A minibinder against ribosome-binding factor A

We begin with an 88-residue helical minibinder, modelled with its second and third helices lying against ribosome-binding factor A from Phycisphaerae. Every structure and effect described here was computed, and none has been confirmed by experiment.

The target sequence: MSSHRVERVASVVRMVVSDAIANRLSDPRISHMSSVTRVEVSGDLRYATVLVSVMGSDTEGRRTLAGLQHARGYVQSLLAKRLTLRQCPLLRFQLDESIKRGSETVRLIEQTMAHDRPEATPAGEATAGEPAREPERNSGAGA

The starting binder: SAVEEAKRRLAALGRRLVAEVKKGMSEDEKRVIDAHLERGLLRLARNLESGYRFFLEFLPALERELGVDRAYLERVAREATRIYEAAQ

A model of the two together, with the target as the first chain:
């Protein structure tokens, strides 16, 4: 019951913030490669934390966060129009750096997979996405 | 119309690209890549040129941030441009 309401509010927050970033905010600090990845709404509906991924340098990420913080009041007003005042959580912005970590992992693996090897175990735990792998033995499948 | 057909083709290209990029990623990484695609699709739905420009920025970002093969991304870029120019 209460989680259903939290989910509905999170969905509206995601929609409003994503539309604002894509179509309404013109602050040059906000990267063209920024996107909302998740919204977490507190159980009492007082706060909504919006996680934003930026595909770019650390500086671009920090600059984007600063632009979003500067625009927060405007975005808050857009959200309030879509929700009743009693249900309008206060927006908070944070960076989602999940992809940055994965990018470094992928590059390191590719740089160190010299040879010869088949298999890599990919994905997931296998991880490492190598697809590679040690490949000559297992990439050719039993090769 | 030619514009709406180009939007559909570019959306399909973006979805195929992301499906390939996501192979081997964790669920957190997949969520992030899907979110970036959705941003591009929102721009594309509103305006073909805006969606096309997003696409042209997204591809280099995939190489730079995720190490996706440049030659593959250049082929995707050429196809995206072909789709866009067919609607001009």
């Amino acid at each position: 019951m209460s989680s259903h309401r939290v989910e509905r509010v999170a969905s509206v927050v995601r929609m409003v913030v994503s539309d604002a970033i894509a179509n309404r905010l013109s602050d040059p600090r906000i990267s063209h490669m920024s996107s909302v990845t998740r919204v977490e709404v507190s159980g009492d509906l007082r706060y909504a934390t919006v996680l934003v991924s930026v595909m770019g340098s650390d500086t671009e990420g920090r600059r984007t966060l600063a632009g979003l913080q500067h625009a927060r009041g405007y975005v808050q007003s857009l959200l309030a129009k879509r929700l009743t005042l009693r249900q309008c959580p206060l927006l908070r912005f944070q960076l989602d750096e999940s992809i940055k970590r994965g990018s470094e992992t992928v590059r390191l693996i590719e740089q160190t997979m010299a040879h010869d090897r088949p298999e890599a175990t990919p994905a997931g735990e296998a991880t490492a996405g190598e697809p590679a792998r040690e490949p000559e033995r297992n990439s050719g499948a039993g090769a | 119309s030619a514009v709406e057909e180009a939007k559909r083709r570019l959306a399909a290209l973006g979805r195929r690209l992301v499906a390939e990029v996501k192979k081997g990623m964790s669920e957190d990484e997949k969520r992030v890549i899907d979110a970036h695609l959705e941003r591009g699709l929102l721009r594309l739905a509103r305006n073909l040129e805006s969606g096309y420009r997003f696409f042209l920025e997204f591809l280099p970002a995939l190489e730079r941030e995720l190490g996706v093969d440049r030659a593959y991304l250049e082929r995707v870029a050429r196809e995206a441009t072909r789709i866009y120019e067919a609607a001009q």

The binder's second helix crossed the target's strands, placing H36 against target S34, S35, S53 and M55. Further along that helix, R39 and R46 reached target A22 and N23. The third helix brought F54, F58, A61 and E65 over the target's loop methionines, M33 and M55. Each variant was made from the best design so far, which I will call the reference, and compared with it.

Within the binder, the E57R replacement decreased predicted affinity for the target. On the third helix, E57 had hydrogen bonded to target H32 while resting against M33. Arginine kept the methionine contact but lost the hydrogen bond, which suggests that a carboxylate was the better partner for this histidine. The glutamate stayed.

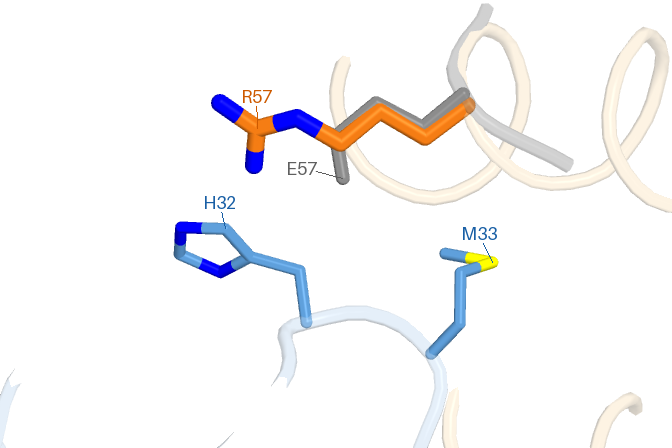
E57R beside target H32 and M33, with the old side chain in gray, the new one in orange and target residues in blue. Each close-up shows one of several predicted models, with close polar atoms joined by dashes; a bond that most other predictions lack is treated as absent in the text.

Against the target, the L62Q variant was predicted to perform far worse than the reference. Leucine and glutamine alike only grazed target M55, so direct contacts did not explain the drop. The leucine may have supported the third helix through hydrophobic packing that a polar amide could not supply.

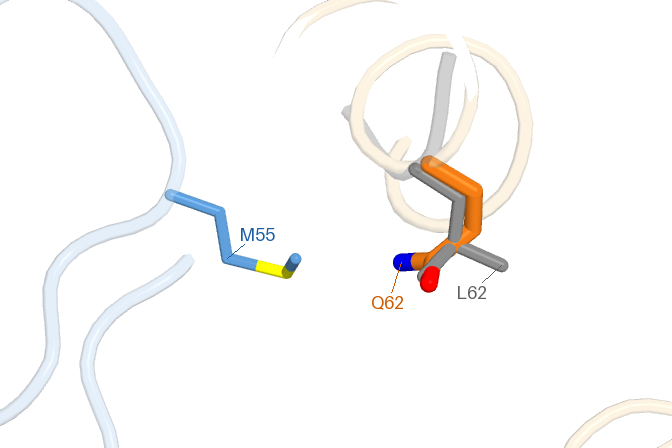
L62Q near target M55, with the old binder laid onto the new pose.

Predicted affinity for the H36W variant went down sharply. Histidine had fitted among target S34, S35, S53 and M55, hydrogen bonding to S35 and S53. With tryptophan, the binder could not be placed reliably, so we cannot trust its contacts. The larger ring probably could not reproduce that close polar fit, and the starting design remained the reference.

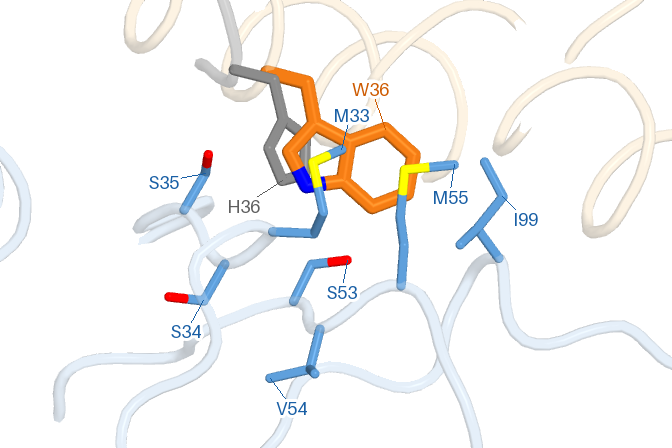
H36W among target M33, S34, S35, S53, V54, M55 and I99.

The R46H replacement, also on the second helix, increased the binder's predicted affinity. Histidine still lay against target N23, although arginine's hydrogen bond to it was gone. Elsewhere, binder D28 met target S98, binder H36 met target M33, and binder R39 hydrogen bonded to the backbone of target I21, while binder V32 left target T37. Perhaps the shorter side chain let the helix settle more favorably. R46H was carried forward into the reference.

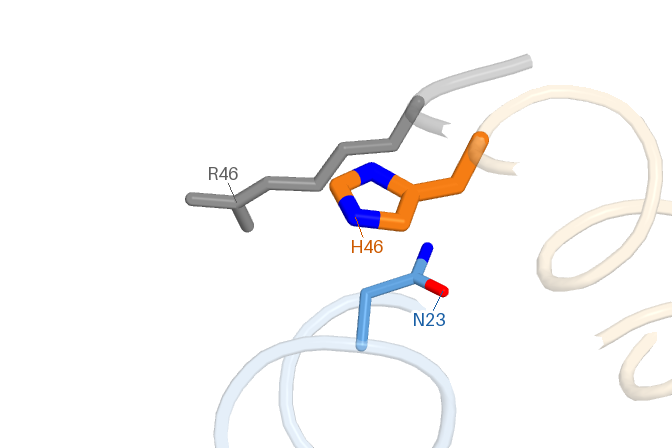
R46H beside target N23.

The V68E variant performed far worse in the prediction than this new reference. Neither side chain at this binder loop position had a stable target contact. The binder nevertheless shifted, losing the new D28 and H36 contacts and restoring that of V32 with target T37. A charge in place of valine may have disturbed the loop's own packing.

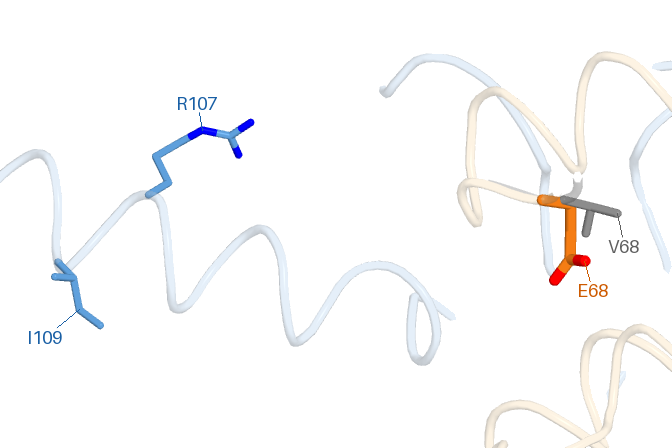
V68E with target R107 and I109.

Computed affinity for the R75A variant went down. This position, on the fourth helix, had no lasting contact with the target before or after. The pose moved and binder H36 lost touch with target M33, so any benefit of the arginine was presumably indirect. It was retained.

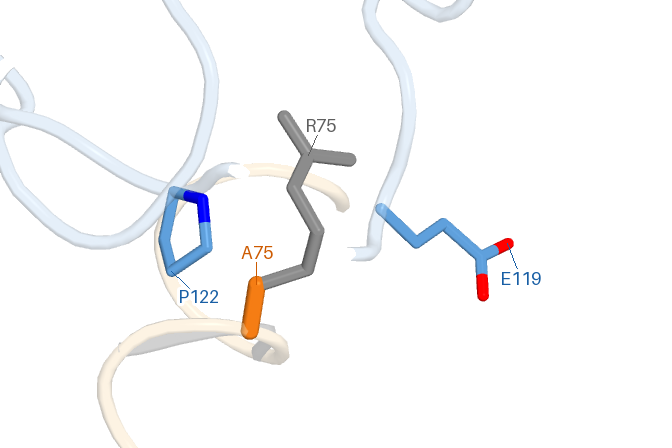
R75A with target E119 and P122, the old binder laid onto the new pose.

Back on the second helix, the R39N replacement increased the binder's predicted affinity. Arginine had stretched across target I21, A22 and H32, hydrogen bonding to the backbone at I21, S31, H32 and S34 and to the S34 side chain. Asparagine kept the bond to the S34 backbone and added one to target S35. The pose shifted, and binder L42 came away from target A22.

Notice that the longer reach was not the favored one. A short, neutral amide may have suited these strand serines while costing less to hold still than a flexible arginine. The reference now carried both R46H and R39N.

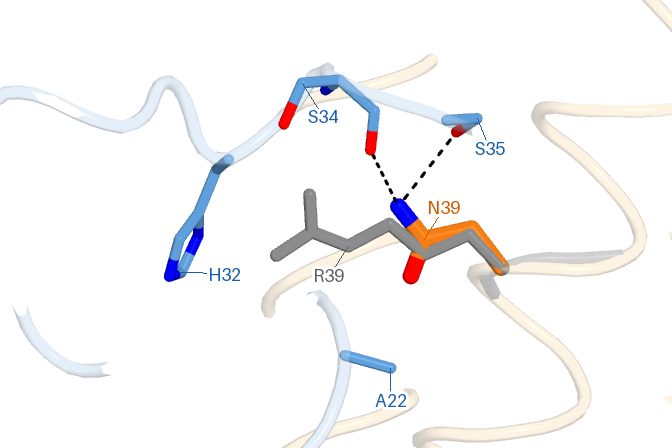
R39N with target A22, H32, S34 and S35, the old binder laid onto the new pose.

Against the target, the R16F variant was predicted to perform on par with the reference. The pose moved, but neither arginine nor phenylalanine engaged the target consistently from this first-helix position. The replacement was not kept.

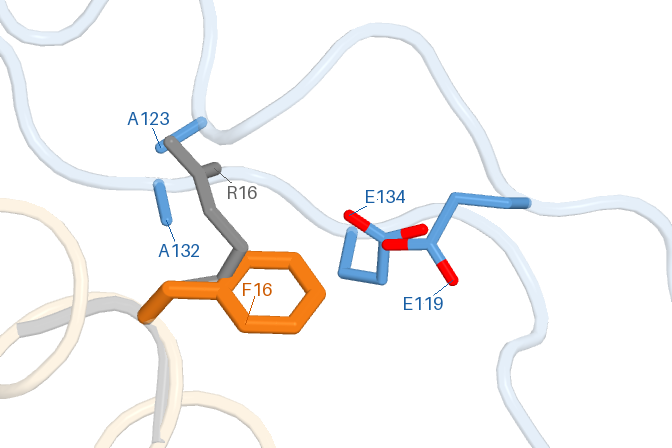
R16F with target E119, A123, A132 and E134, the old binder laid onto the new pose.

Predicted affinity for the E65F variant stayed about the same. On the third helix, glutamate had leaned on target M55, and phenylalanine covered both M55 and G56. In the shifted pose, binder R43 also touched and hydrogen bonded to target H32. These additions brought no clear advantage, and E65 remained.

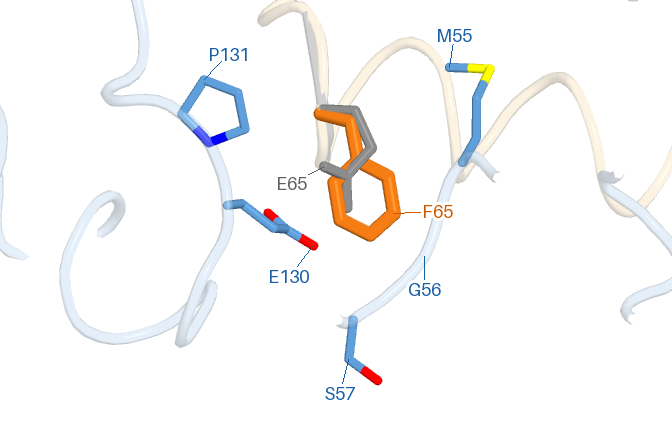
E65F with target M55, G56, S57, E130 and P131, the old binder laid onto the new pose.

The E29I replacement did not appreciably alter the binder's modelled affinity. Near the start of the second helix, glutamate had touched target I99, and isoleucine reached S98 as well. Meanwhile, binder D28 lost target S98 and binder H36 lost target M33. The gain and losses may have cancelled, and the reference was unchanged.

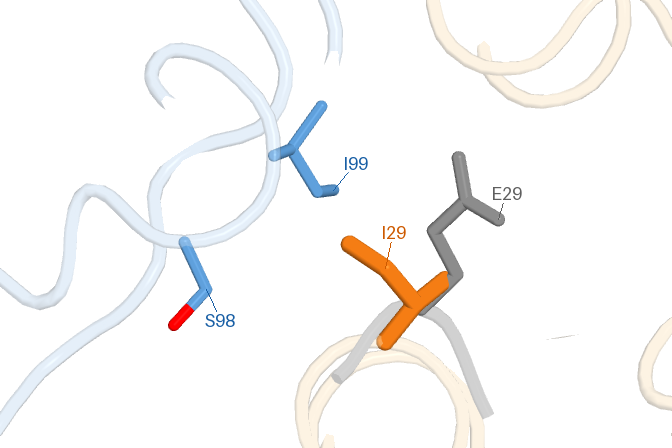
E29I beside target S98 and I99.

The F54M variant was predicted to perform worse than the reference. Both side chains lay against target M33 from the third helix, though the pose shifted. A flat aromatic ring often pairs well with methionine's sulfur, and it probably gave M33 a firmer surface than a second, flexible methionine could.

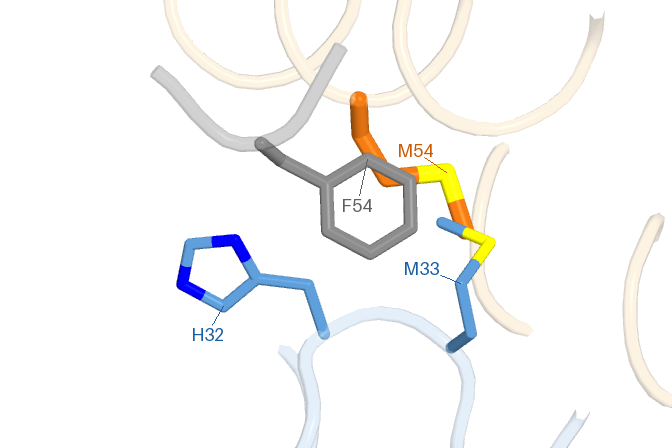
F54M beside target H32 and M33.

Expected affinity for the V21W variant held roughly level. Neither residue made a persistent target contact from the first helix. Binder E65 gained a hydrogen bond to the backbone of target G56, without evident benefit, and the valine was kept.

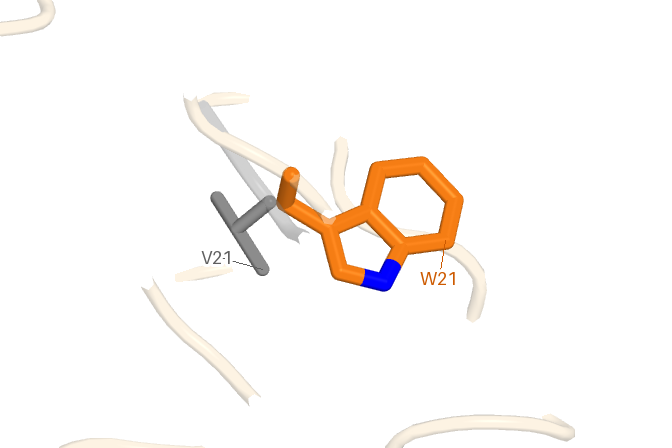
V21W, with the old binder laid onto the new pose and no target residue close enough to draw.

Within the binder, the R16Y replacement left predicted affinity essentially unaltered. As with phenylalanine, the pose moved, but the ring found no regular partner on the target, even with a hydroxyl to offer. It was not adopted.

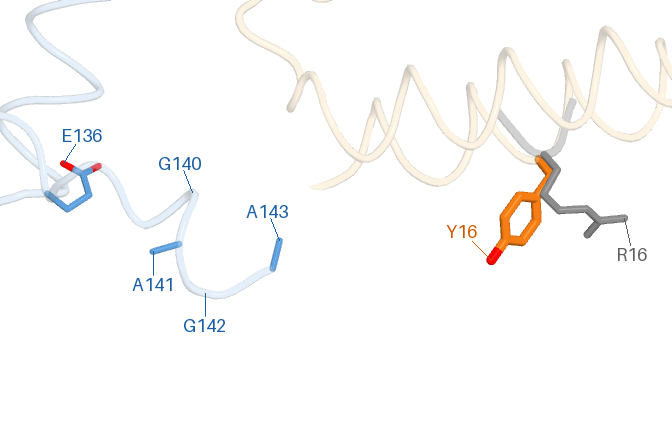
R16Y with target E136, G140, A141, G142 and A143.

Against the target, the L62K variant was predicted to fare far worse than the reference. Lysine actually made fuller contact with target M55 than leucine had. But the binder shifted, separating its V32 from target S53, its H36 from M33 and its E65 from M55, although its R43 gained a hydrogen bond to the backbone of target H32. Taken with the glutamine result, this suggests that position 62 needed a hydrophobic side chain to support the surrounding interface.

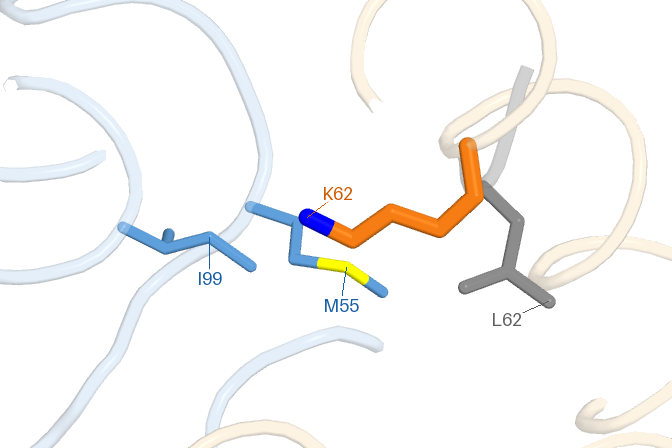
L62K near target M55 and I99.

Predicted affinity for the R16N variant stayed much the same, and the reference stood. Again the pose shifted with no sustained target contact at this position, which appeared indifferent to the charged, aromatic and small polar side chains tried there.

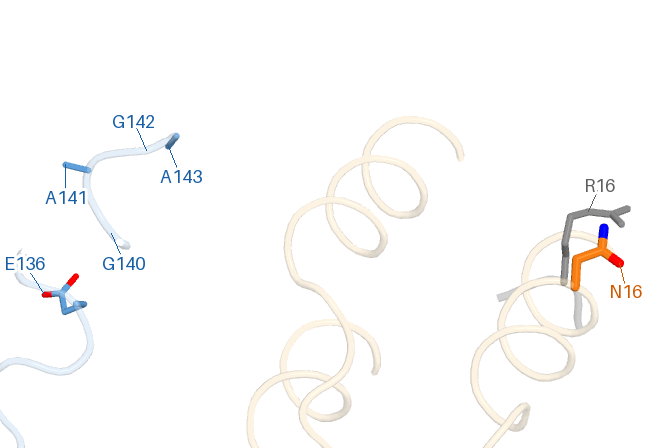
R16N with target E136, G140, A141, G142 and A143.

The E20M replacement made no clear difference to computed affinity. On the first helix, glutamate had lacked a stable partner, whereas methionine reached target I109 in a shifted pose. Target R107 also met binder M25, formed a salt bridge with binder E29 and made a backbone hydrogen bond with binder G67. Binder H36, however, lost target M33. The new peripheral contacts may have been worth little or been offset by that loss, and the replacement was left behind.

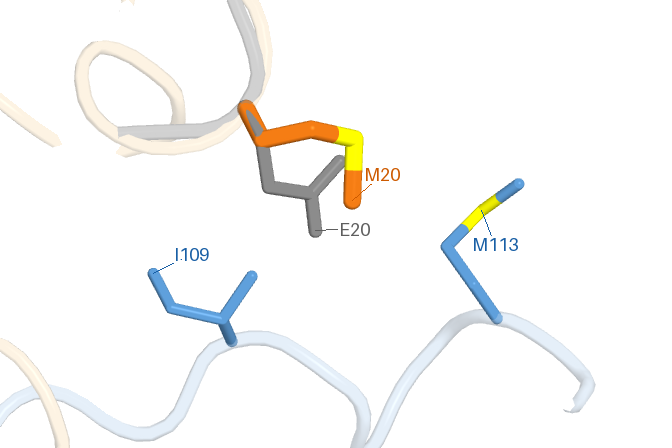
E20M with target I109 and M113, the old binder laid onto the new pose.

The K23R variant performed on par with the reference in the prediction. In this binder loop, lysine had made no consistent target contact, while arginine touched target A114. The pose shifted, again bringing target R107 against binder M25 and into a salt bridge with binder E29. Reaching this part of the target seemed to add little, and lysine stayed.

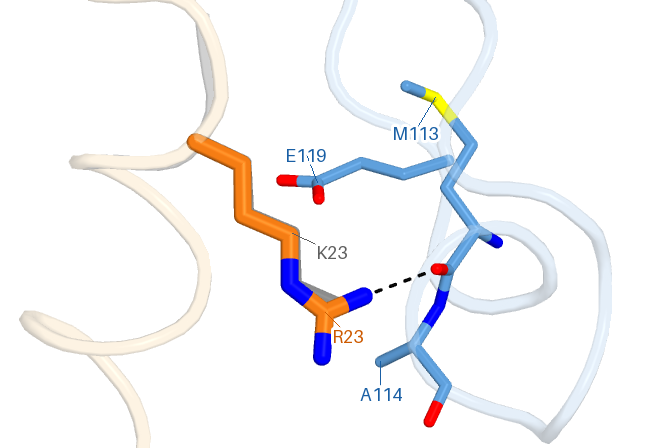
K23R with target M113, A114 and E119, the old binder laid onto the new pose.

The best design overall therefore carried R39N and R46H. Its interface was modelled with confidence, and its predicted affinity was far better than that of the starting binder.

The final binder: SAVEEAKRRLAALGRRLVAEVKKGMSEDEKRVIDAHLENGLLRLAHNLESGYRFFLEFLPALERELGVDRAYLERVAREATRIYEAAQ

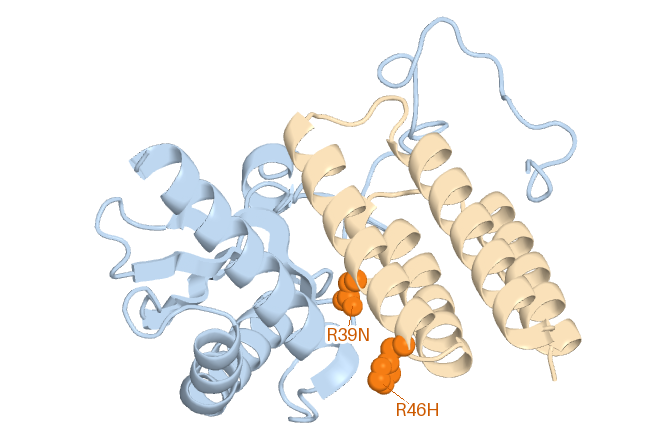
The whole final complex, with the target in pale blue, the binder in pale orange and the R39N and R46H side chains as orange spheres.

So what did this target want from a binder? On the second helix, the predictions favored compact polar side chains: H36 hydrogen bonding to target S35 and S53, N39 bonding to target S35 and the S34 backbone, and H46 resting on target N23. On the third, they favored an aromatic F54 against target M33 and an acidic E57 beside target H32. Binder F58, A61 and L66 added hydrophobic cover around target M55, though their contributions were never tested separately.

The predictions argued against tryptophan at binder position 36, arginine at 39, 46 or 57, and polar or charged replacements for L62 and V68. Those last two residues, like R75, seemed to matter despite little or no target contact. Extra contacts at the edges brought no clear predicted gain, so the approach favored here was to fit the target's serines closely, cover its methionines and preserve the residues that probably hold the binder in shape.